# Designing a minibinder against a Catonella glutaredoxin domain

The target is a glutaredoxin domain-containing protein from Catonella.

Target sequence: MITIYGSAMCPDCQNCKYNFDKYGVEYKFLDVHTNLQYLKEFLYHRDTNPVFDRLKKVYDICYPACIDEDGTVFTDWETYLRNKGLEPVYLA

Starting binder sequence: SRKYKESMRKLIEKIAKEENDPDLKNILKLFKQGASEDKVISAIKNSSMSDSLKDFLVAFYKQFIRQ

In silico complex, binder last:
């Protein structure tokens, strides 16, 4: 099960959830705007994982932040799917 | 857009309620008054919030609220 931090209003989060639903990737979605504990957890990951460093330099909020069961942190959910042989599909 | 502005306002309100911090109340006041980007971002950067939270709020403003 992948833990996803983001916002229900964010298009990239919406596309991520759509594709994970489509391809049967098990996840839980934590909306950081609705719960300060989720915000604190998200910021911990954003602060401590180099995958976000380049994005932060250009003022990217870094949604979605995906945490795999083994502790691997990623935000490029498209590459995650492609590594499994699955092609991303985008909402209009 | 207006939905992102409302989301940021609600989030700042939640943070201010838990922290009871005058810096957060001032940022919220500037935001409600429609203050310029420079004023809002300066208030965030000059606040007593953690650098992590400051960076997050600046990113949120620039990415989703700046037009």
């Amino acid at each position: 099960m992948i833990t996803i931090y983001g916002s229900a209003m964010c298009p990239d989060c919406q596309n991520c959830k759509y594709n994970f639903d489509k391809y049967g990737v098990e996840y839980k979605f934590l909306d950081v705007h609705t719960n300060l504990q989720y915000l604190k957890e998200f910021l911990y990951h954003r602060d401590t994982n180099p995958v976000f460093d380049r994005l932060k330099k250009v003022y990217d909020i870094c949604y979605p932040a995906c945490i795999d069961e083994d502790g691997t942190v990623f935000t490029d959910w498209e590459t995650y799917l492609r590594n499994k042989g699955l092609e991303p599909v985008y909402l209009a | 857009s207006r939905k992102y502005k409302e989301s940021m306002r609600k989030l700042i309100e939640k943070i201010a309620k838990e922290e009871n911090d005058p810096d957060l109340k001032n940022i919220l006041k500037l935001f409600k008054q429609g203050a310029s980007e420079d004023k809002v971002i300066s208030a965030i950067k000059n606040s007593s919030m953690s650098d992590s939270l400051k960076d997050f709020l600046v990113a949120f403003y620039k990415q989703f609220i700046r037009q």

Every structure and outcome here comes from a computer prediction, with nothing measured in the lab.

## Design 1

What happens when the starting binder takes L11->Y in helix 1, along with F56->I and A59->W in helix 4?

Predicted binding is far weaker. Originally, binder L11 lies against target H33, F56 against target L39, F42, L43 and I61, and A59 against target Y59 and I61. The altered binder cannot be placed reliably, so its contacts are unknown, and no single substitution can be blamed.

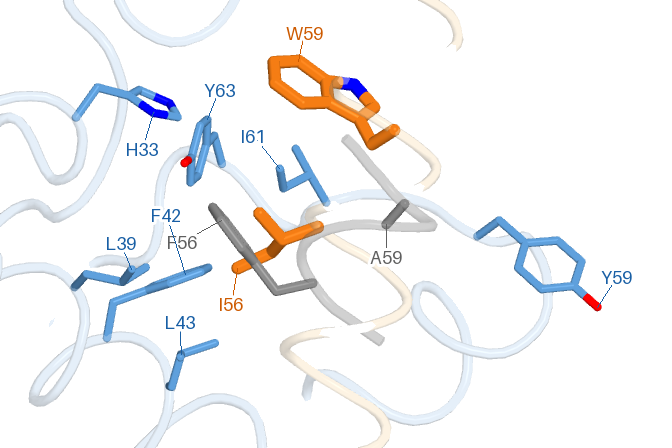
F56->I and A59->W, with old side chains in gray, new ones in orange, and target residues including F42, L43, Y59 and I61 in blue. Each close-up shows one of several predicted models, with close polar atoms joined by dashes; the description keeps to bonds found in a majority of the models.

## Design 2

How does the binder respond to I12->L in helix 1?

It ranks worse than the start. Neither side chain keeps steady contact with the target. Elsewhere, binder Y4 loses its hydrogen bond to the backbone of target M9 and gains contacts with target S7, C10 and H33, so the effect may be indirect, through how helix 1 sits.

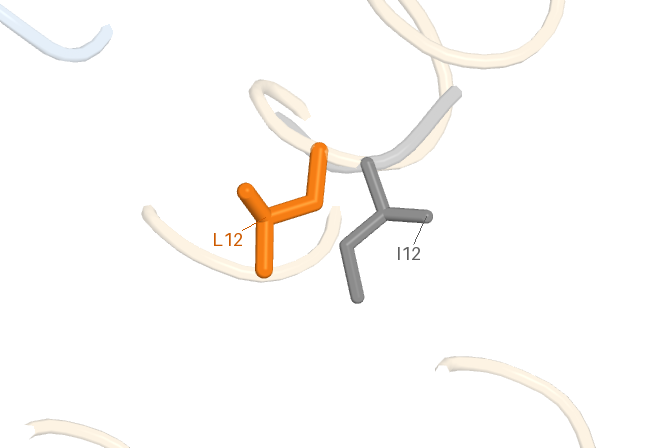
I12->L, with no target residue near enough to be drawn.

## Design 3

What does L11->F do in the binder's first helix?

It is expected to hurt. Leucine touches only target H33, while the larger ring also reaches target V32 and L39. However, hydrogen bonds from binder Y4 to target M9 and from binder S7 to target H33 disappear, which may outweigh the added hydrophobic contact.

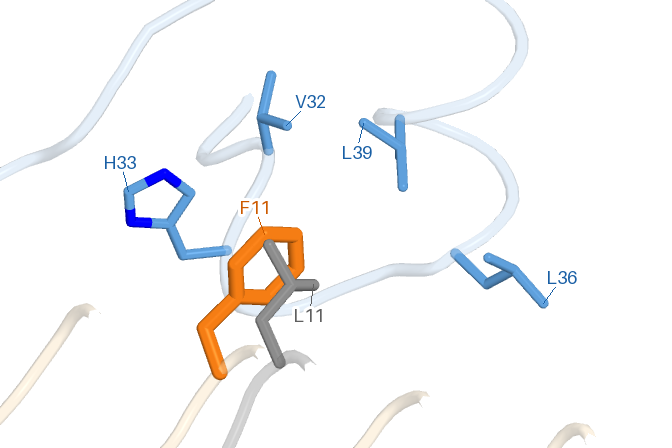
L11->F beside target V32, H33, L36 and L39.

## Design 4

How does D55->Y in binder helix 4 fare?

It comes out behind in the prediction. The aspartate forms a salt bridge with target R46, whereas the tyrosine leans on target Y59. Binder F60 also loses contact with target I61, suggesting that the bulky ring disturbs the fit of the helix.

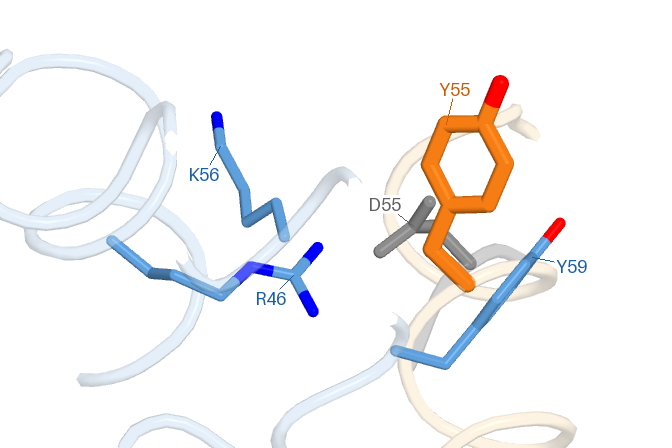
D55->Y with target R46, K56 and Y59.

## Design 5

Does A59->V in binder helix 4 change the prediction?

Yes, the design is predicted to bind more weakly. Valine touches target Y59 and I61 just as alanine does, while contacts shift over on helix 1. Its branched side chain may need more room than this spot offers.

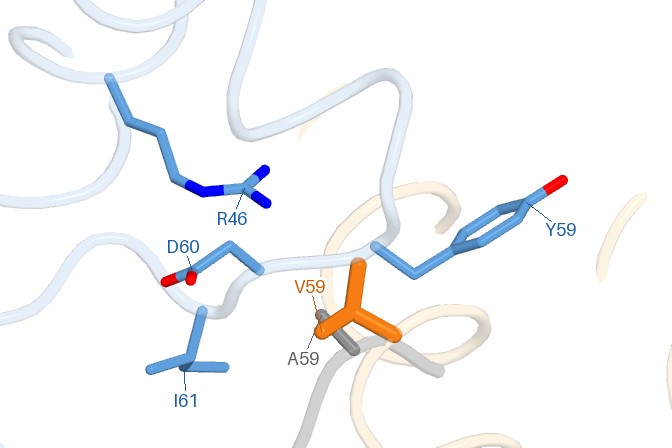
A59->V near target R46, Y59, D60 and I61.

## Design 6

What about A59->E at the same position?

This ranks far worse, leaving the start as the running best. Glutamate gains a salt bridge with target R46 and still touches target Y59, but gives up target I61. A charged group is costly to pull out of water, and the new pairing probably cannot make up for replacing a small nonpolar contact.

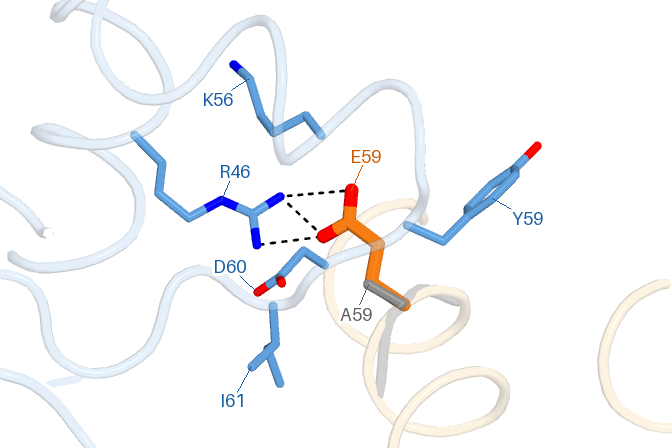
A59->E among target R46, K56, Y59, D60 and I61.

## Design 7

What follows from L11->Q in binder helix 1?

Predicted binding is stronger, and this becomes the running best. Glutamine keeps leucine's contact with target H33, adds target M9, and forms hydrogen bonds with target S7 and D31. Binder Y4 and S7 lose their hydrogen bonds as the pose adjusts. An amide, which can both donate and accept hydrogen bonds, seems to suit this polar patch better than leucine or phenylalanine.

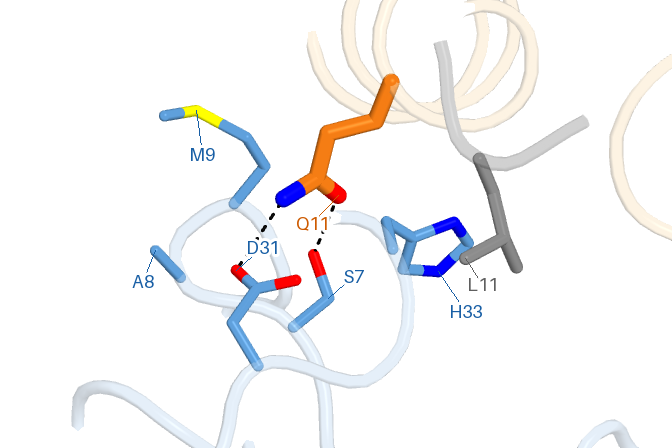
L11->Q near target S7, M9, D31 and H33, with the old binder laid onto the new pose.

## Design 8

With Q11 carried forward, how does Q63->K in binder helix 4 compare?

It ranks worse than the running best. Glutamine rests against target I61 and hydrogen-bonds to its backbone, while lysine only grazes target D60. Having an opposite charge nearby apparently does not replace those interactions.

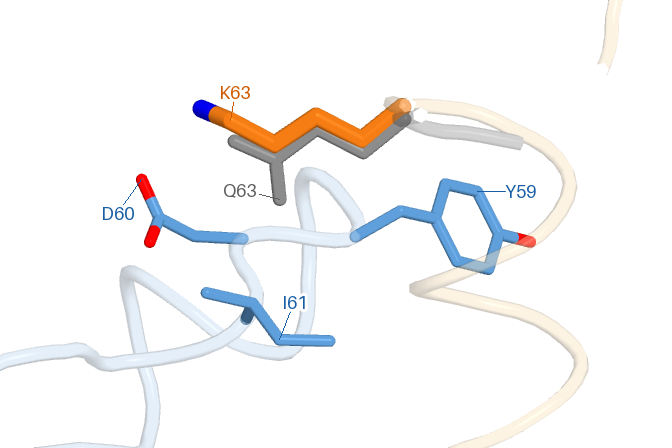
Q63->K beside target Y59, D60 and I61.

## Design 9

What is the effect of K62->M, one binder position earlier?

Predicted binding is about the same, so K62 stays. Both long side chains lie against target Y59, which suggests that this contact does not need a charge. Binder F60 loses touch with target H33 at no evident cost.

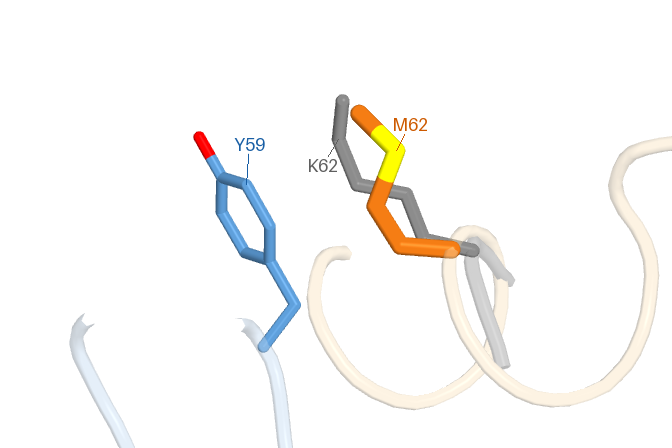
K62->M next to target Y59.

## Design 10

How does the charge reversal E18->R in binder helix 1 turn out?

It is predicted to bind more weakly and is dropped. Glutamate only brushes target T34, N35 and L36, and arginine only brushes T34. Such faint contacts do not explain the result.

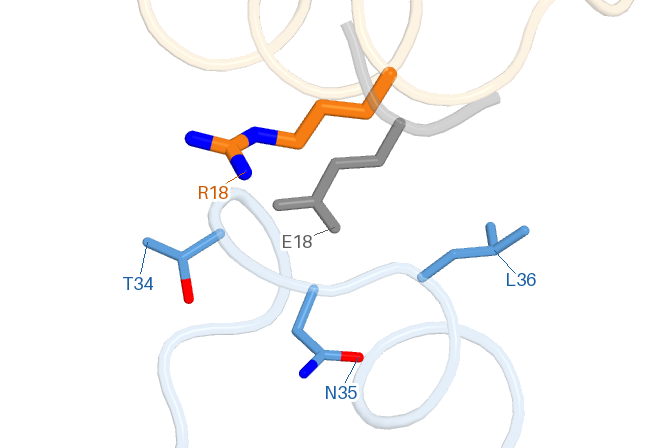
E18->R near target T34, N35 and L36.

## Design 11

What do Y4->N, S7->E and I12->L do together in binder helix 1?

They come out ahead in the prediction, and all three join the running best. Binder Y4 touched target M9, C10 and P11; the smaller asparagine keeps M9 and hydrogen-bonds to its backbone. Binder E7 touches target M9 as the serine did, and L12 settles against target H33, which isoleucine hardly reached.

Binder I15 also gains target T34 and N35, while Q11 loses its hydrogen bonds to target S7 and D31. The credit belongs to the set, which includes a substitution, I12->L, that ranked worse alone in the starting binder.

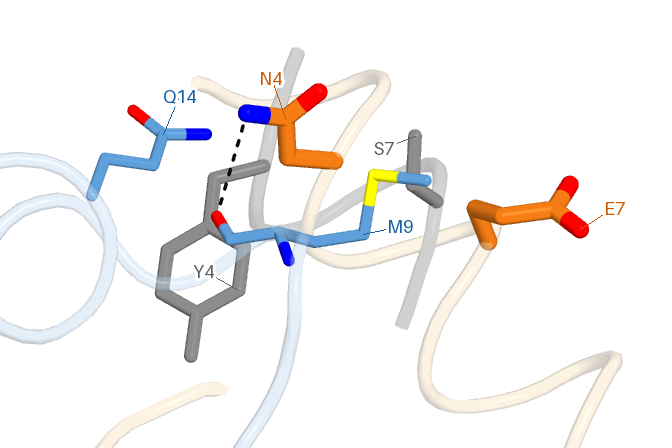
Y4->N and S7->E near target M9 and Q14, with the old binder overlaid on the new pose.

## Design 12

How does Q63->K behave in this updated binder?

Predicted binding is again weaker, and Q63 stays. Lysine now touches target I61 but lacks glutamine's hydrogen bond to its backbone, and binder F64 loses its own contact with I61. That hydrogen bond is missing in both lysine designs, making it a likely cause.

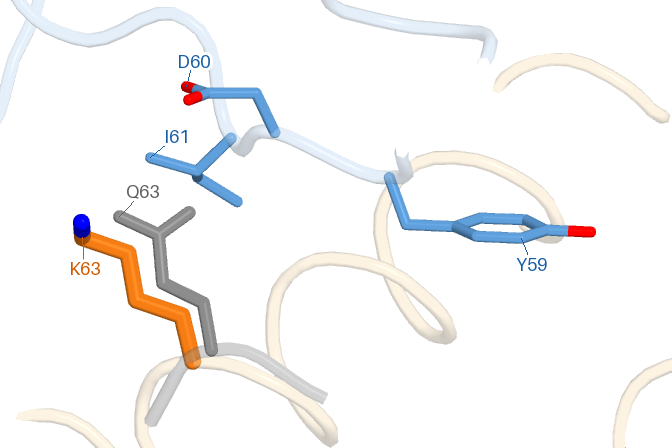
Q63->K with target Y59, D60 and I61.

## Design 13

What happens with Q11->A in binder helix 1?

The design is predicted to bind far more weakly, so Q11 is kept. Both residues touch target H33, and glutamine's earlier hydrogen bonds are already absent in the running best. The contacts leave this large drop unexplained.

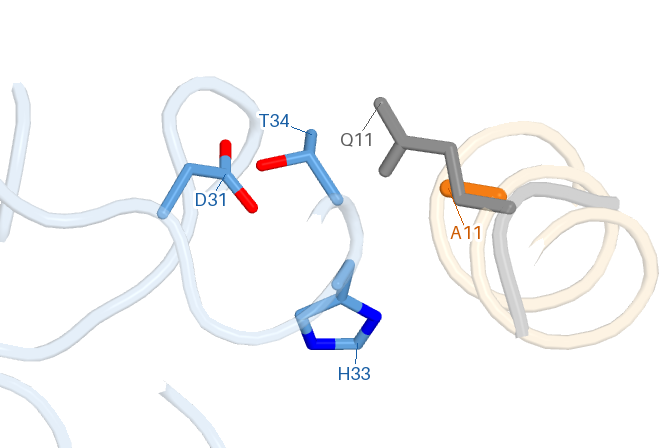
Q11->A beside target D31, H33 and T34.

## Design 14

Does I15->L, further along binder helix 1, make a difference?

It is predicted to bind more tightly and becomes the running best. Isoleucine touches target H33, T34, N35 and L36, while leucine touches only N35 and L36. Binder M8 meanwhile gains target C10. Leucine branches farther from the backbone, which may let the helix sit more comfortably even though this residue reaches less of the target.

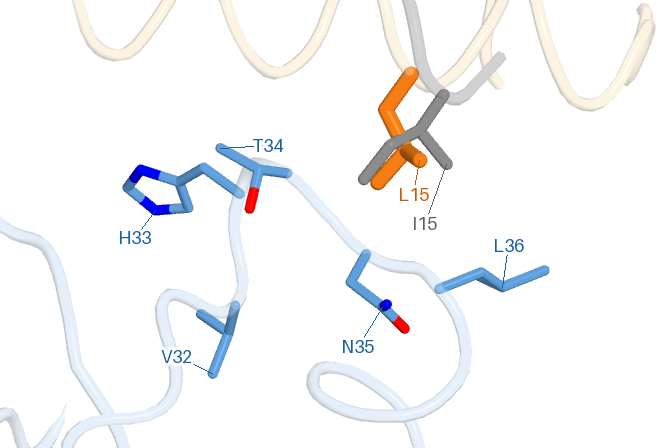
I15->L alongside target V32, H33, T34, N35 and L36.

## Design 15

With L15 in place, what does F56->L do in binder helix 4?

It is expected to hurt and is not kept. Leucine preserves contact with target F42, L43 and I61, but trades target L39 for R46. The broad phenylalanine ring probably covers this hydrophobic patch more fully.

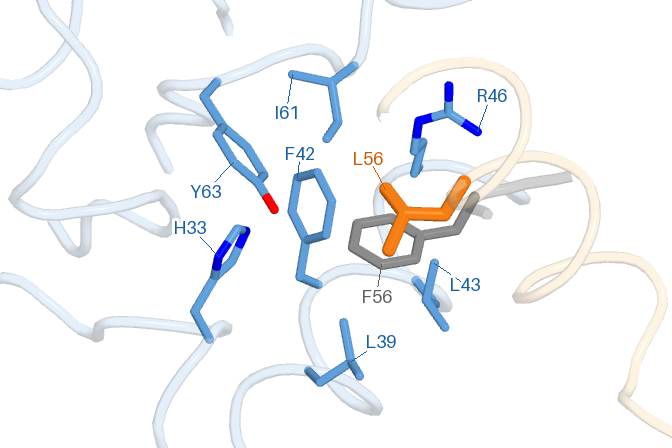
F56->L among target residues including L39, F42, L43, R46 and I61.

## Design 16

How does the binder fare with R9->F in helix 1 plus A59->D and Q63->S in helix 4?

It falls far behind in the prediction. Position 9 has no lasting target contact before or after. Binder D59 forms a salt bridge with target R46 but loses target I61, and S63 also leaves I61, hydrogen-bonding to the backbone of target Y59 instead. Binder D55 ends up near the like charge of target D47. The loss of I61 echoes A59->E, though these substitutions cannot be judged separately.

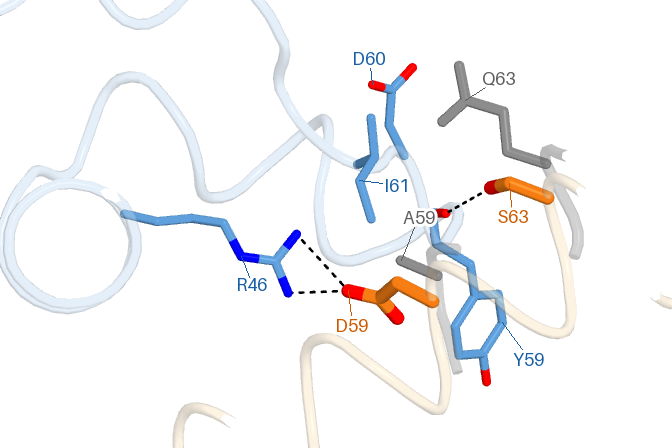
A59->D and Q63->S near target R46, Y59, D60 and I61.

## Design 17

What does Q63->E do on its own in binder helix 4?

It ranks about level, and the running best keeps Q63. Glutamate retains the contact with target I61 and the hydrogen bond to its backbone, despite sitting near the negative target D60. Together with the lysine results, this suggests that the hydrogen bond matters more here than matching charges.

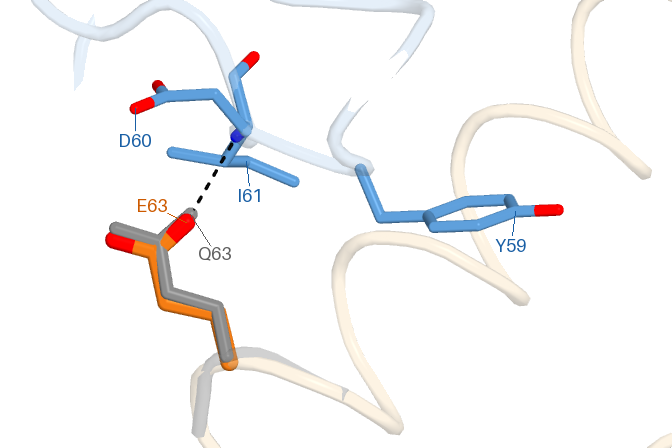
Q63->E beside target Y59, D60 and I61.

## Design 18

What comes of combining M8->W in binder helix 1 with D55->E and K62->T in helix 4?

Predicted binding is much weaker, and none is kept. Tryptophan retains methionine's contacts with target M9, C10 and H33 and adds a hydrogen bond to target S7, but binder N4 no longer nestles against M9. Binder E55 lacks the salt bridge to target R46 and approaches the negative target D47, while T62 still touches target Y59. Crowding or charge repulsion could contribute, but neither is tested alone.

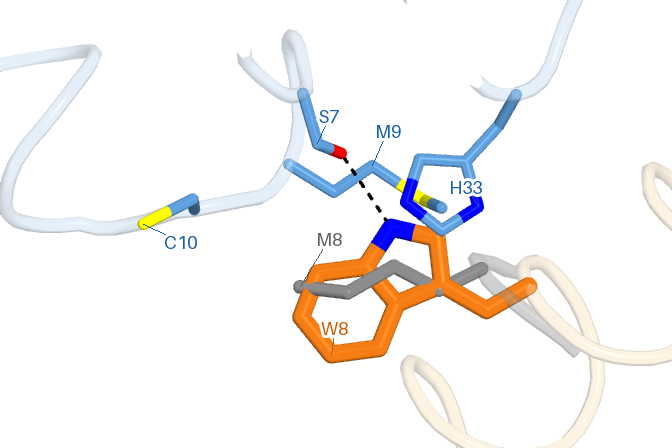
M8->W with target S7, M9, C10 and H33.

## Design 19

What happens when D55->G removes a side chain from binder helix 4?

The prediction is essentially unchanged, and D55 stays. Glycine makes only glancing contact with target R46, so aspartate's salt bridge appears dispensable. The setback with D55->Y therefore more likely reflects the added ring than the missing charge.

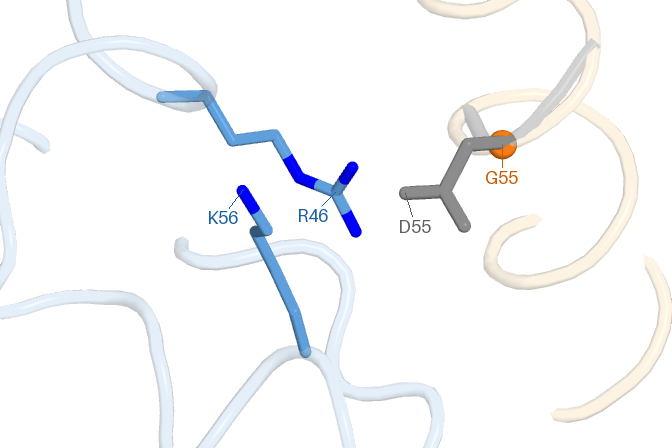
D55->G near target R46 and K56.

## Which design ranks best overall?

Design 14 does, and it is predicted to bind far more tightly than the start, with a confidently modelled interface. It carries Y4->N, S7->E, L11->Q, I12->L and I15->L, all in helix 1.

Final binder sequence: SRKNKEEMRKQLEKLAKEENDPDLKNILKLFKQGASEDKVISAIKNSSMSDSLKDFLVAFYKQFIRQ

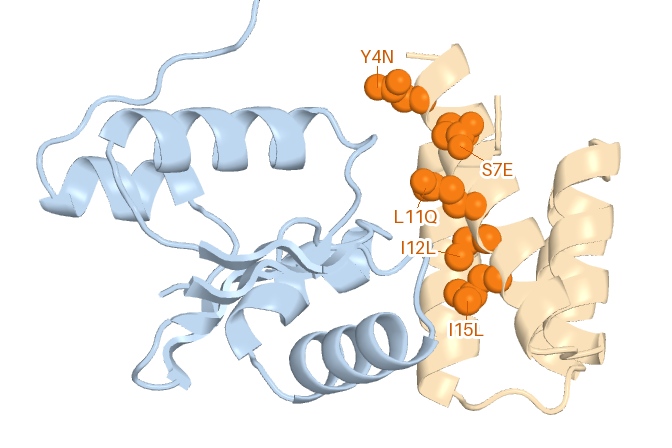
The whole final complex, with the target in pale blue, the binder in pale orange and the side chains that differ from the start as orange spheres.

## What does this target want from a binder?

On binder helix 4, the predictions favor an aromatic F56 against target L39, F42, L43 and I61, a small A59 against target Y59 and I61, and glutamine or glutamate at 63 to hydrogen-bond with the I61 backbone. Binder F60 and F64 also touch target I61, though neither is varied. The charges at binder positions 55 and 62 seem optional.

On helix 1, they favor glutamine at 11 beside target H33 and leucine at 15 against target N35 and L36. Binder N4, E7 and L12 are favored as a group, around target M9 and H33.

The predictions argue against phenylalanine or alanine at binder position 11, arginine at 18, tyrosine at 55, leucine at 56, valine or glutamate at 59, and lysine at 63. They give little reason to add a salt bridge or a bigger ring if it disturbs the fit around target I61.